Designing an antibody Fv against N-succinyldiaminopimelate aminotransferase

The target is N-succinyldiaminopimelate aminotransferase from Actinomycetota, possibly a single domain of it.

Target sequence: MGDDQHVVEQRARYQARRKVLREALLGAGFRIDHSEAGLYLWATRDEDAWDTAAWLASLGILAAPGTFYGPTGNRHVRMALTATDERIAAAASRLAG

Starting Fv, numbered sequentially along each chain: VH: QVQLQQPGTELVKPGASVKLSCKASGYTFTDRKMHWVKQRPGQGLEWIGHIDPKNGRANYNEKFKRMATLTVDKSSSTAYMQLSSLTSEDSAVYYCARFPVLGEDPNSYWGQGTSVTVSS VL: EIQMTQTTSSLSASLGDRVTISCRASQDISRFVNWYQQKPDGTVKLLIYYASSLASGVPSRFSGSGSGTDYSLTISNLEQEDIATYFCQQSLKARATFGGGTKLEIK

In silico complex, binder last:
Amino acid sequence: MGDDQHVVEQRARYQARRKVLREALLGAGFRIDHSEAGLYLWATRDEDAWDTAAWLASLGILAAPGTFYGPTGNRHVRMALTATDERIAAAASRLAG
Amino acid sequence: QVQLQQPGTELVKPGASVKLSCKASGYTFTDRKMHWVKQRPGQGLEWIGHIDPKNGRANYNEKFKRMATLTVDKSSSTAYMQLSSLTSEDSAVYYCARFPVLGEDPNSYWGQGTSVTVSS
Amino acid sequence: EIQMTQTTSSLSASLGDRVTISCRASQDISRFVNWYQQKPDGTVKLLIYYASSLASGVPSRFSGSGSGTDYSLTISNLEQEDIATYFCQQSLKARATFGGGTKLEIK
Repeated sequence: MGDDQHVVEQRARYQARRKVLREALLGAGFRIDHSEAGLYLWATRDEDAWDTAAWLASLGILAAPGTFYGPTGNRHVRMALTATDERIAAAASRLAG
Repeated sequence: QVQLQQPGTELVKPGASVKLSCKASGYTFTDRKMHWVKQRPGQGLEWIGHIDPKNGRANYNEKFKRMATLTVDKSSSTAYMQLSSLTSEDSAVYYCARFPVLGEDPNSYWGQGTSVTVSS
Repeated sequence: EIQMTQTTSSLSASLGDRVTISCRASQDISRFVNWYQQKPDGTVKLLIYYASSLASGVPSRFSGSGSGTDYSLTISNLEQEDIATYFCQQSLKARATFGGGTKLEIK
């Protein structure tokens, strides 16, 4: 009983964070190629992955260049949803600003 | 302090185009996106789109995508909105605005609005 | 599209009153709501951001509250300068949407 409820609550928390960050990334010109069922977003703005990661870092947003995850990732970044709700909201606001 | 300066009025013939300006001062122009908002007389506020002055990328409300074009001139800290193929339904006040950002300067600043009248 | 609904389009109150203006979103907007004051001359000013944070220079008689889909702006101790139209605005999606506005009049 308790273990099942904890998993449901954790899933809902990540879904809420995903929604907030997804909307901000779309508004900043990103396409989200994979976002389901994971702790990550796989996103692109059709730029060099390292340039995108550097730009996100200048906003205080950590993302891994997609080059670490295979040959098709050279224009993608992977973003973790493990930050606090507060940090996700601030990141979303910075992407929108 | 932060100011967004817009011309007060524009008179335009049906079918013509107009280019509205919004001159920003009091902050680093390229640090924040510029938004444009329409308000018909006695009506509510309607978002047209925004532009990132750092890279010139714009995002549009689909309703306005065919008639509005957003640009910036970094050297003059000025944002522009061109409206084309105007009809009487486009008579409105058009605001430029800077929206809030959490954890930075969360304030919002609006221009005084440009009143566009489309008339024969 | 996220629709923002202010069901009260016009509201009349006396000096010193407490008034509450409601705004409902068509979906959960995670507290990404701003409140604006538009004076009769067209001047627009931010009052509240992120549901409940007071903007700089705004009197403390203004406050915001809410979560999920339901949000409100409260003005305590109403003053003559508060004659204006009040708009909520969702900022979750890039395509910002505004409530229809609530016009406040002092009797």

All structures and binding effects described here are computed predictions, and none has been measured.

1. The first mutant has tryptophan in place of VH Arg57, in CDR-H2, and is predicted to improve binding. The arginine only grazes target Arg45, whereas the tryptophan packs against target Gly29. Glycine leaves the backbone exposed to a flat ring, and the change may also relieve repulsion between like charges. This mutant becomes the working design.

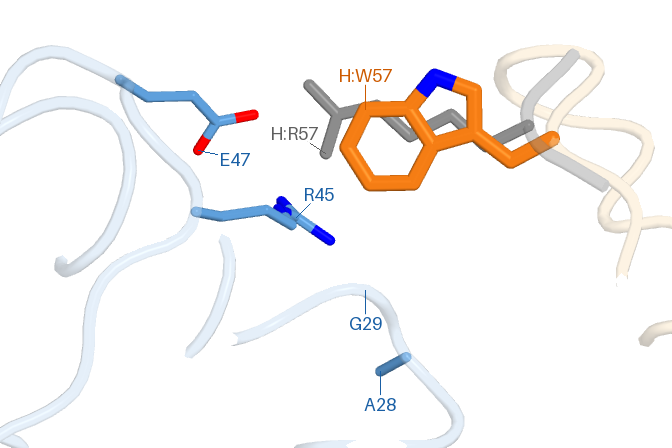
Tryptophan in place of VH Arg57 near target Ala28, Gly29, Arg45 and Glu47, with the old side chain gray, the new one orange and target residues blue. Here and below, any dashes link polar atoms that lie close in one sampled model; the text goes by what most predictions agree on, which may be fewer bonds.

2. Threonine in place of VH Asp31, serine in place of VH Arg32, lysine in place of VH Glu104 and phenylalanine in place of VL Tyr50 together rank far lower, with no reliable model of the complex. In the working design, Asp31 and Arg32 brush target Gly97, Glu104 lies against target Arg94, and Tyr50 rests on target Ala89. Lysine could repel Arg94, but no change is tested alone. All are discarded.

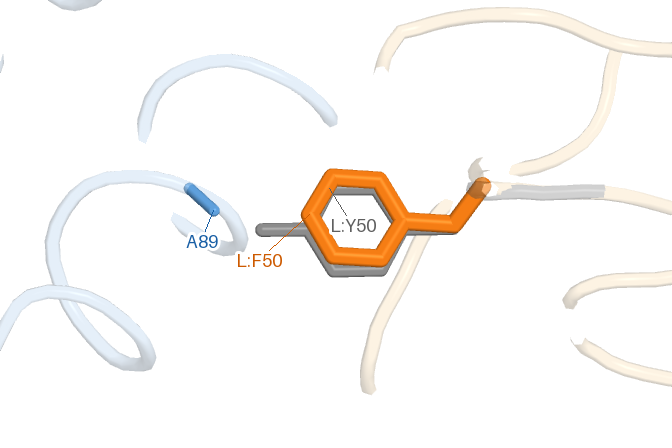
Phenylalanine in place of VL Tyr50, with target Ala89.

3. Arginine in place of VL Lys93 and leucine in place of VL Ala96, both in CDR-L3, are expected to help. Where the lysine simply packs on target Glu23, the arginine adds a salt bridge to it and reaches target Leu26. The leucine lightly touches target Ala96, while the alanine it replaces has no steady contact. Elsewhere, VL Gln27 gains a hydrogen bond to Glu23, VL Asp28 trades a hydrogen bond to target Lys19 for packing, and VH Lys33 shifts some contacts from target Ala96 and Gly97 to the backbone of target Arg94. The credit cannot be divided, and both changes are kept.

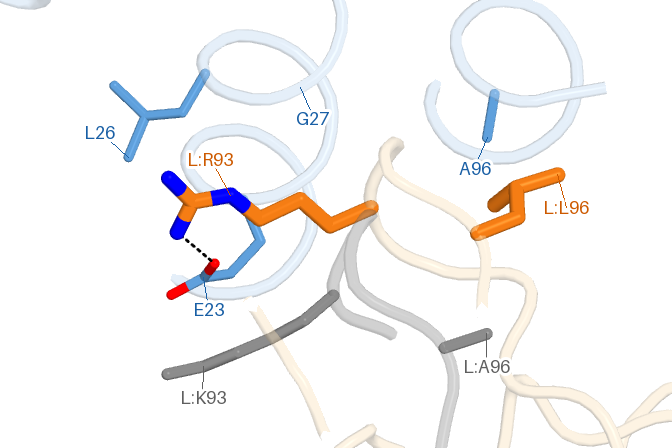
Arginine in place of VL Lys93 and leucine in place of VL Ala96, with target Glu23, Leu26, Gly27 and Ala96.

4. Lysine in place of VL Phe32, in CDR-L1, is predicted to weaken binding severely. The phenylalanine covers target Val20, Ala89, Ala92 and Ser93, a largely nonpolar helical patch, and the mutant has no dependable bound structure. Lysine probably fails to replace the broad ring while bringing a charge to a surface that cannot pair with it. Phe32 stays.

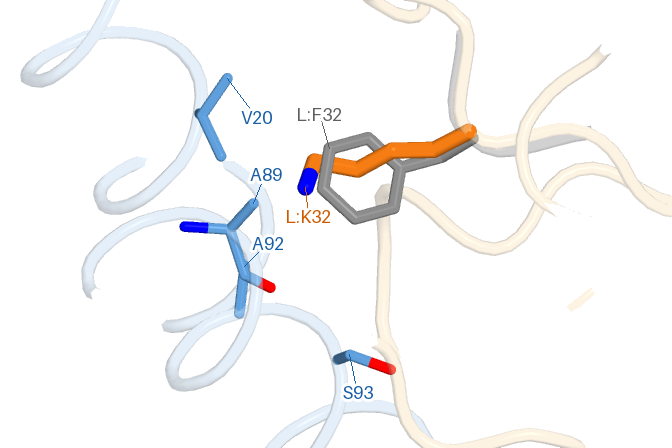
Lysine in place of VL Phe32, laid onto the working design's pose beside target Val20, Ala89, Ala92 and Ser93.

5. With tyrosine in place of VH Asp52, in CDR-H2, the mutant ranks higher. The short, charged aspartate scarcely reaches target Trp55 and Leu59. Tyrosine packs on target Ser58 and Leu59 and hydrogen-bonds to the Ser58 backbone, while VH Trp57 gains contact with target Ala28. A ring with a polar tip appears to suit this mix of nonpolar surface and exposed backbone. Tyr52 joins the working design.

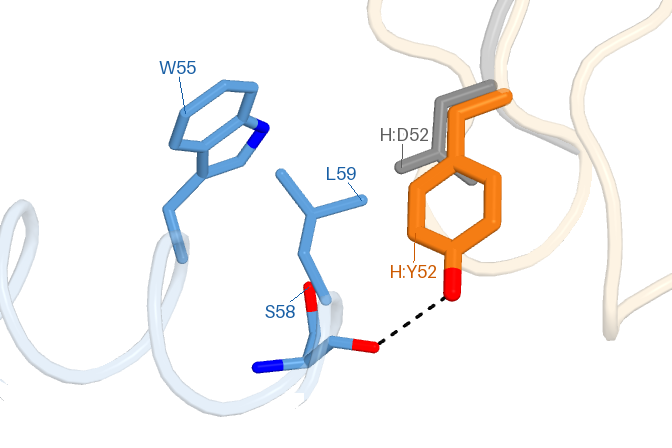
Tyrosine in place of VH Asp52, with target Trp55, Ser58 and Leu59.

6. This mutant combines isoleucine in place of VH Asn59, tryptophan in place of VH Leu102, leucine in place of VL Phe32 and histidine in place of VL Arg93. It is predicted to be highly damaging and cannot be placed reliably on the target. It puts at risk the Asn59 hydrogen bond to the target Gly27 backbone, the packing of Leu102 and Phe32 around target Ala89 and Ser93, and the Arg93 salt bridge to target Glu23. Any of these could matter, and no change is retained.

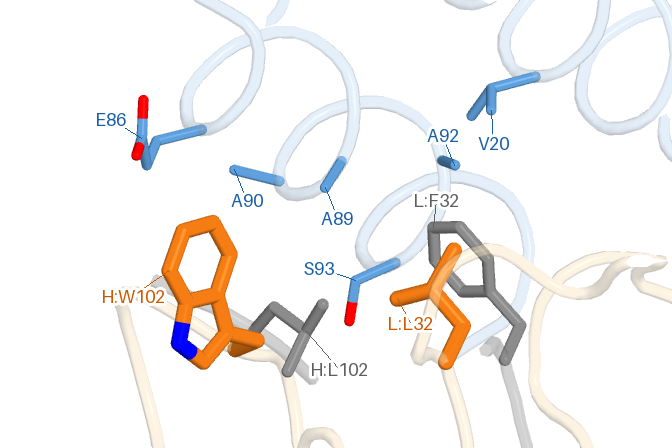
Tryptophan in place of VH Leu102 and leucine in place of VL Phe32, with target Val20, Glu86, Ala89, Ala90, Ala92 and Ser93.

7. Arginine in place of VL Ser30, in CDR-L1, is expected to hurt badly, and no trustworthy complex emerges. The serine only skims target Val20, so lost contacts do not explain the result. A positive charge may be unwelcome beside nonpolar Val20 and the like-charged target Lys19. The working design is unchanged.

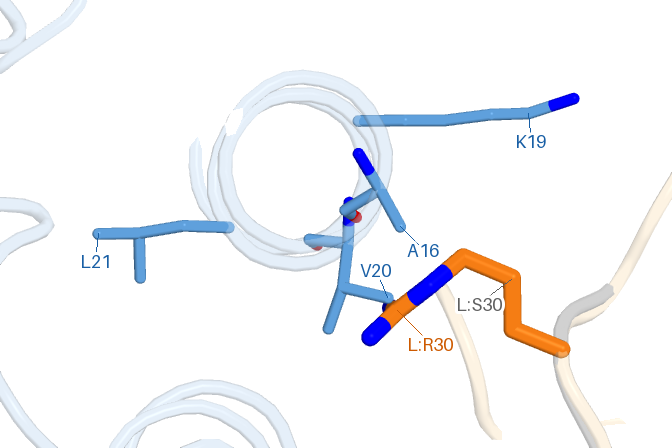
Arginine in place of VL Ser30, laid onto the working design's pose beside target Ala16, Lys19, Val20 and Leu21.

8. Isoleucine in place of VH Ala58, in CDR-H2, is predicted to strengthen binding. Neither residue makes steady contact with the target. However, the adjacent VH Trp57 now also packs on target Leu59 and Leu95, and VH Lys33 exchanges packing on target Gly97 for a hydrogen bond to its backbone. The branched side chain may act indirectly by positioning the loop. Ile58 is carried forward.

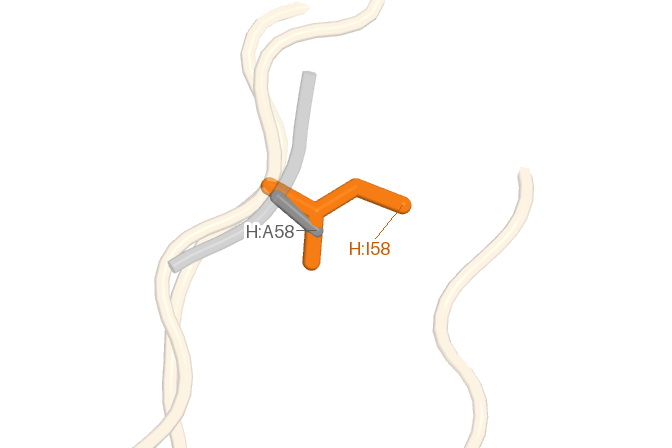
Isoleucine in place of VH Ala58, with no target residue close enough to be drawn.

9. Lysine in place of VH Asn59, in CDR-H2, is predicted to be tolerated, leaving the ranking about the same. Both residues hydrogen-bond to the backbone of target Gly27, which suggests that donors of different lengths can serve. With no gain, Asn59 remains.

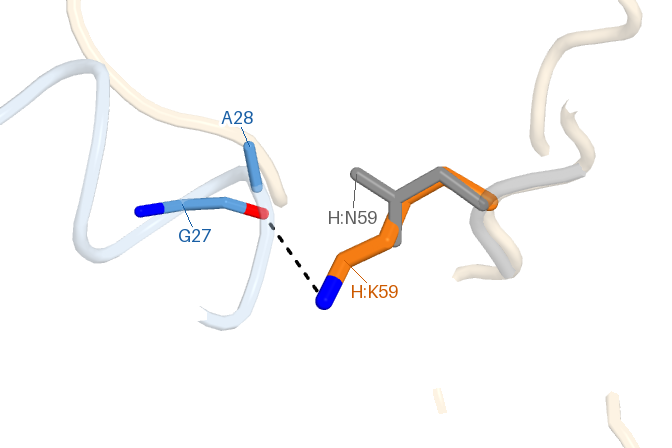
Lysine in place of VH Asn59, with target Gly27 and Ala28.

10. Glycine in place of VL Phe32 ranks far lower and yields no credible binding arrangement. It removes the whole side chain covering target Val20, Ala89, Ala92 and Ser93, and may loosen the loop. Because glycine adds no charge, this result and mutant 4 together point to the ring's packing as important in itself. Phe32 is retained.

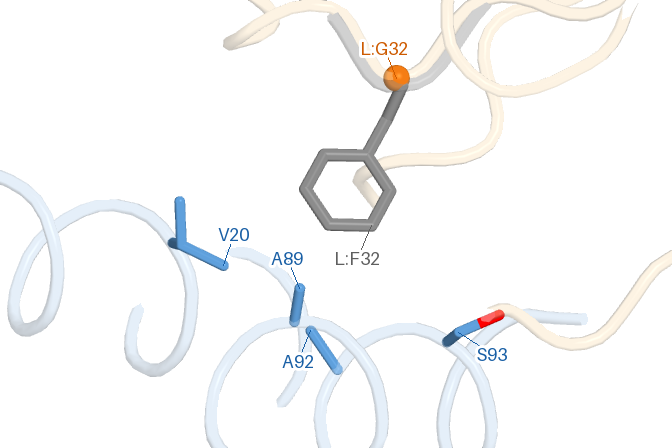
Glycine in place of VL Phe32, laid onto the working design's pose beside target Val20, Ala89, Ala92 and Ser93.

11. Glutamine in place of VH Trp57, with leucine in place of VL Arg93, is predicted to impair binding greatly, and the mutant's placement is uncertain. The tryptophan spans target Ala28, Trp55, Leu59 and Leu95, a nonpolar surface that glutamine would cover poorly. Leucine cannot reproduce the arginine's salt bridge to target Glu23. Either loss or both may be responsible, and the pair is rejected.

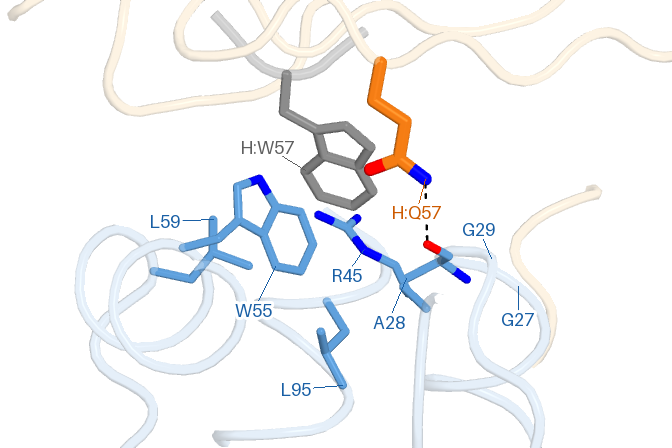
Glutamine in place of VH Trp57, with target Gly27, Ala28, Gly29, Arg45, Trp55, Leu59 and Leu95.

12. Isoleucine in place of VH Met34, glutamine in place of VH Glu104, phenylalanine in place of VL Ser30 and proline in place of VL Arg95 are together predicted to be advantageous. Phe30 packs on target Lys19 and Val20, where serine made only slight contact. Given mutant 7, this site seems to accept bulk when it is uncharged. Gln104 packs on target Arg94 without the glutamate's salt bridge, and VL Asp28 loses a salt bridge to Lys19. VH 34 and VL 95 have no steady target contact before or after. The new ring is a plausible contributor, though its effect is not isolated. All four changes enter the working design.

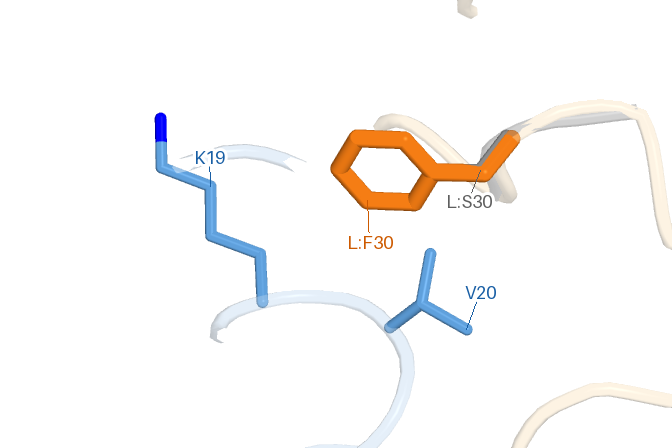
Phenylalanine in place of VL Ser30, with target Lys19 and Val20.

13. Lysine in place of VL Arg93, restoring the starting residue, ranks about level with the working design. It keeps the salt bridge to target Glu23 but loses contact with target Leu26, while VH Lys33 gains packing on target Gly97 and VL Phe30 on target Ala16. Either positive side chain appears adequate in this setting. Arg93 stays.

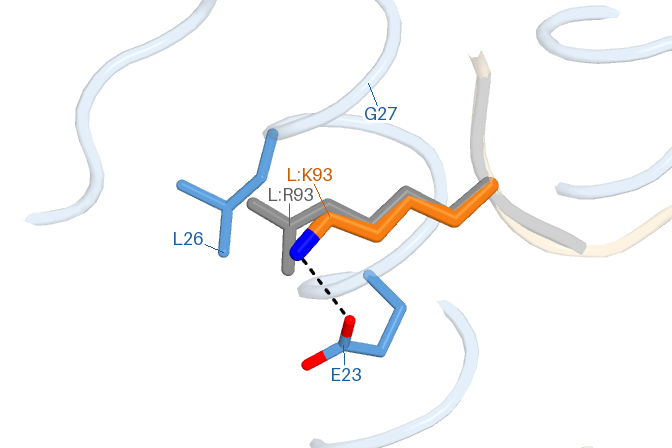
Lysine in place of VL Arg93, with target Glu23, Leu26 and Gly27.

14. Glutamate in place of VH Asn59, tyrosine in place of VH Gln104, tyrosine in place of VL Phe32 and tryptophan in place of VL Leu92 are expected to hurt greatly, leaving no reliable bound model. Glutamate cannot donate the asparagine's hydrogen bond to target Gly27. Larger side chains might crowd target Arg94, where Gln104 packs, or target Val20, which Phe32 and Leu92 share. The cause cannot be singled out, and the set is dropped.

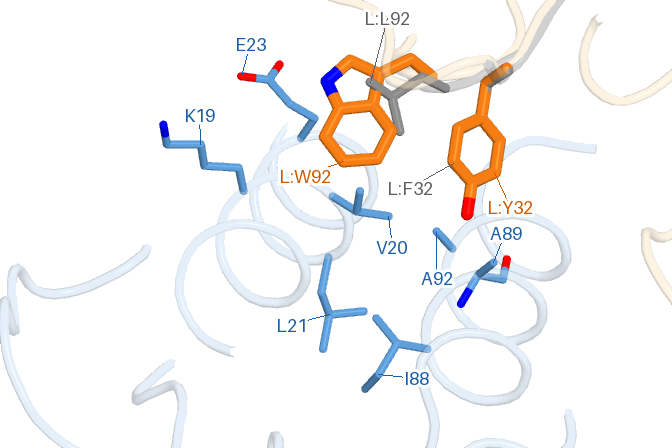
Tyrosine in place of VL Phe32 and tryptophan in place of VL Leu92, laid onto the working design's pose beside target Lys19, Val20, Leu21, Glu23, Ile88, Ala89 and Ala92.

15. Leucine in place of VH Lys54, in CDR-H2, is predicted to leave binding essentially unchanged. Both side chains pack on target Ser58, so the lysine's charge seems to contribute little. The change is not adopted.

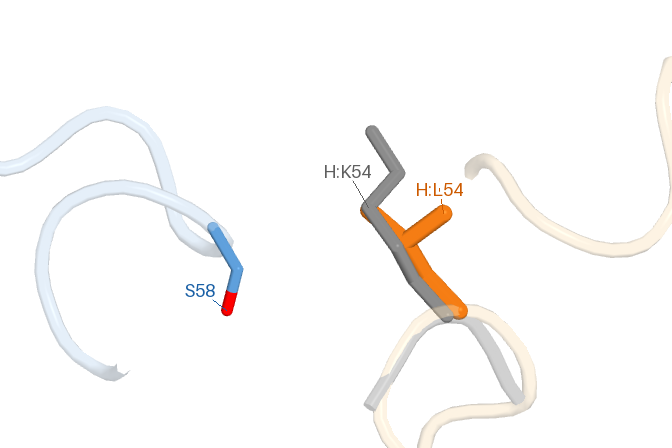
Leucine in place of VH Lys54, with target Ser58.

16. Threonine in place of VH Lys54 is predicted to be tolerated, with no clear gain or loss. The shorter residue only brushes target Ser58, and VL Phe30 picks up target Ala16. Even the packing at position 54 therefore looks dispensable. Lys54 remains.

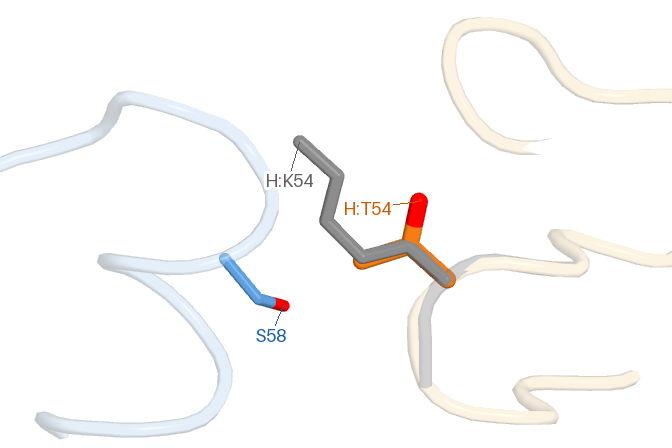
Threonine in place of VH Lys54, with target Ser58.

17. Proline in place of VH Tyr52, with tyrosine in place of VH Leu102, is predicted to weaken binding. Proline loses the tyrosine's hydrogen bond and its packing on target Ser58 and Leu59. In CDR-H3, Tyr102 keeps the backbone hydrogen bond to target Ser93 but packs on target Ala89 and Ala90 instead of Ala89 and Ser93. VH Lys54, Trp57 and Phe99 also lose contacts, and new ones from VH Lys33, His50 and Trp57 evidently do not compensate. Mutant 5 makes the loss of Tyr52 a likely cause, though Tyr102 may contribute. Neither change is kept.

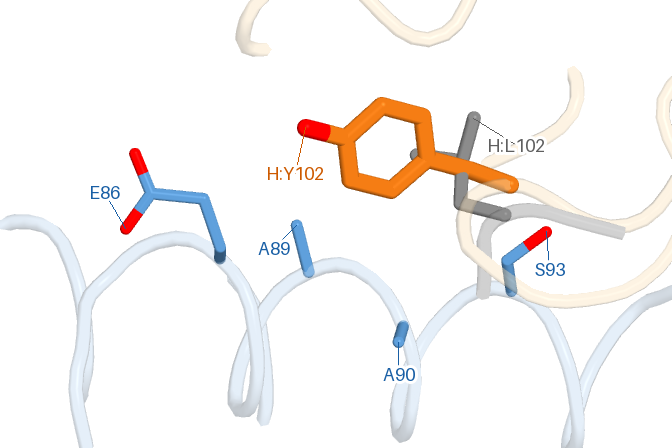
Tyrosine in place of VH Leu102, with target Glu86, Ala89, Ala90 and Ser93.

18. Valine in place of VL Leu96 ranks about the same as the working design. Leucine packs on target Ala96 and the shorter valine hardly reaches it, while VL Phe30 gains target Ala16 and VL Phe32 gains target Ser93. The contact appears minor, or is offset by these gains. Leu96 stays.

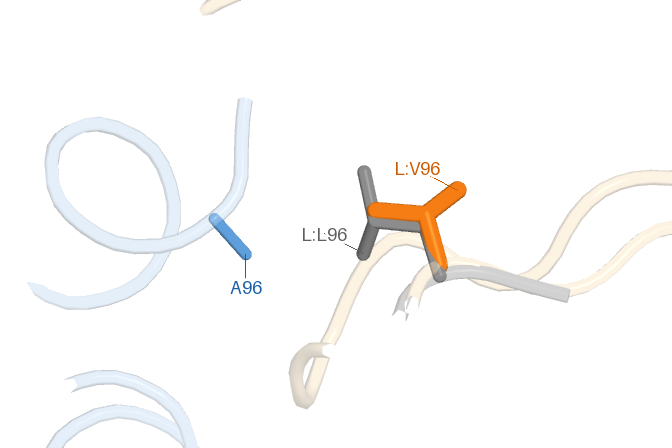
Valine in place of VL Leu96, with target Ala96.

The best design overall is mutant 12, which ranks far higher than the start and has a confidently predicted interface. It carries the changes to VH Ile34, Tyr52, Trp57, Ile58 and Gln104, and to VL Phe30, Arg93, Pro95 and Leu96.

Its sequence is: VH: QVQLQQPGTELVKPGASVKLSCKASGYTFTDRKIHWVKQRPGQGLEWIGHIYPKNGWINYNEKFKRMATLTVDKSSSTAYMQLSSLTSEDSAVYYCARFPVLGQDPNSYWGQGTSVTVSS VL: EIQMTQTTSSLSASLGDRVTISCRASQDIFRFVNWYQQKPDGTVKLLIYYASSLASGVPSRFSGSGSGTDYSLTISNLEQEDIATYFCQQSLRAPLTFGGGTKLEIK

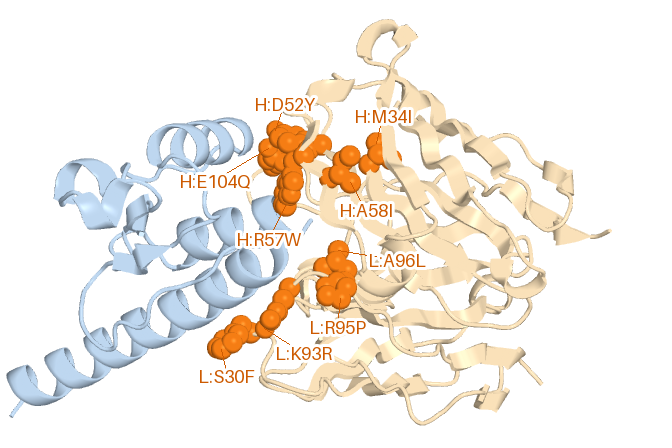
The whole final complex, with the target pale blue, the binder pale orange and side chains that differ from the start as orange spheres.

Against this target, the predictions favor aromatic side chains on the nonpolar faces of its helices. These are phenylalanine at VL 32 over target Val20, Ala89 and Ala92, tryptophan at VH 57 over target Ala28, Trp55, Leu59 and Leu95, and tyrosine at VH 52 against target Ser58 and Leu59. Isoleucine at VH 58 is favored, apparently as indirect support. Phenylalanine at VL 30 fits against target Lys19 and Val20, although it is tested only alongside other changes.

Around this packing, the models favor arginine or lysine at VL 93 for target Glu23 and a hydrogen-bond donor at VH 59 for the target Gly27 backbone. They also retain VH Lys33, which bonds to the backbone of target Arg94, Leu95 and Gly97, and VH Val101 and Leu102 around target Ser93, though none is tested alone. VH 54 and VL 96 allow some variation, and a salt bridge from VH 104 to target Arg94 appears unnecessary. The clearest things to avoid are removing the ring at VL 32 and placing a positive charge at VL 30 or 32. Changing several established contact residues at once is also consistently predicted to hurt.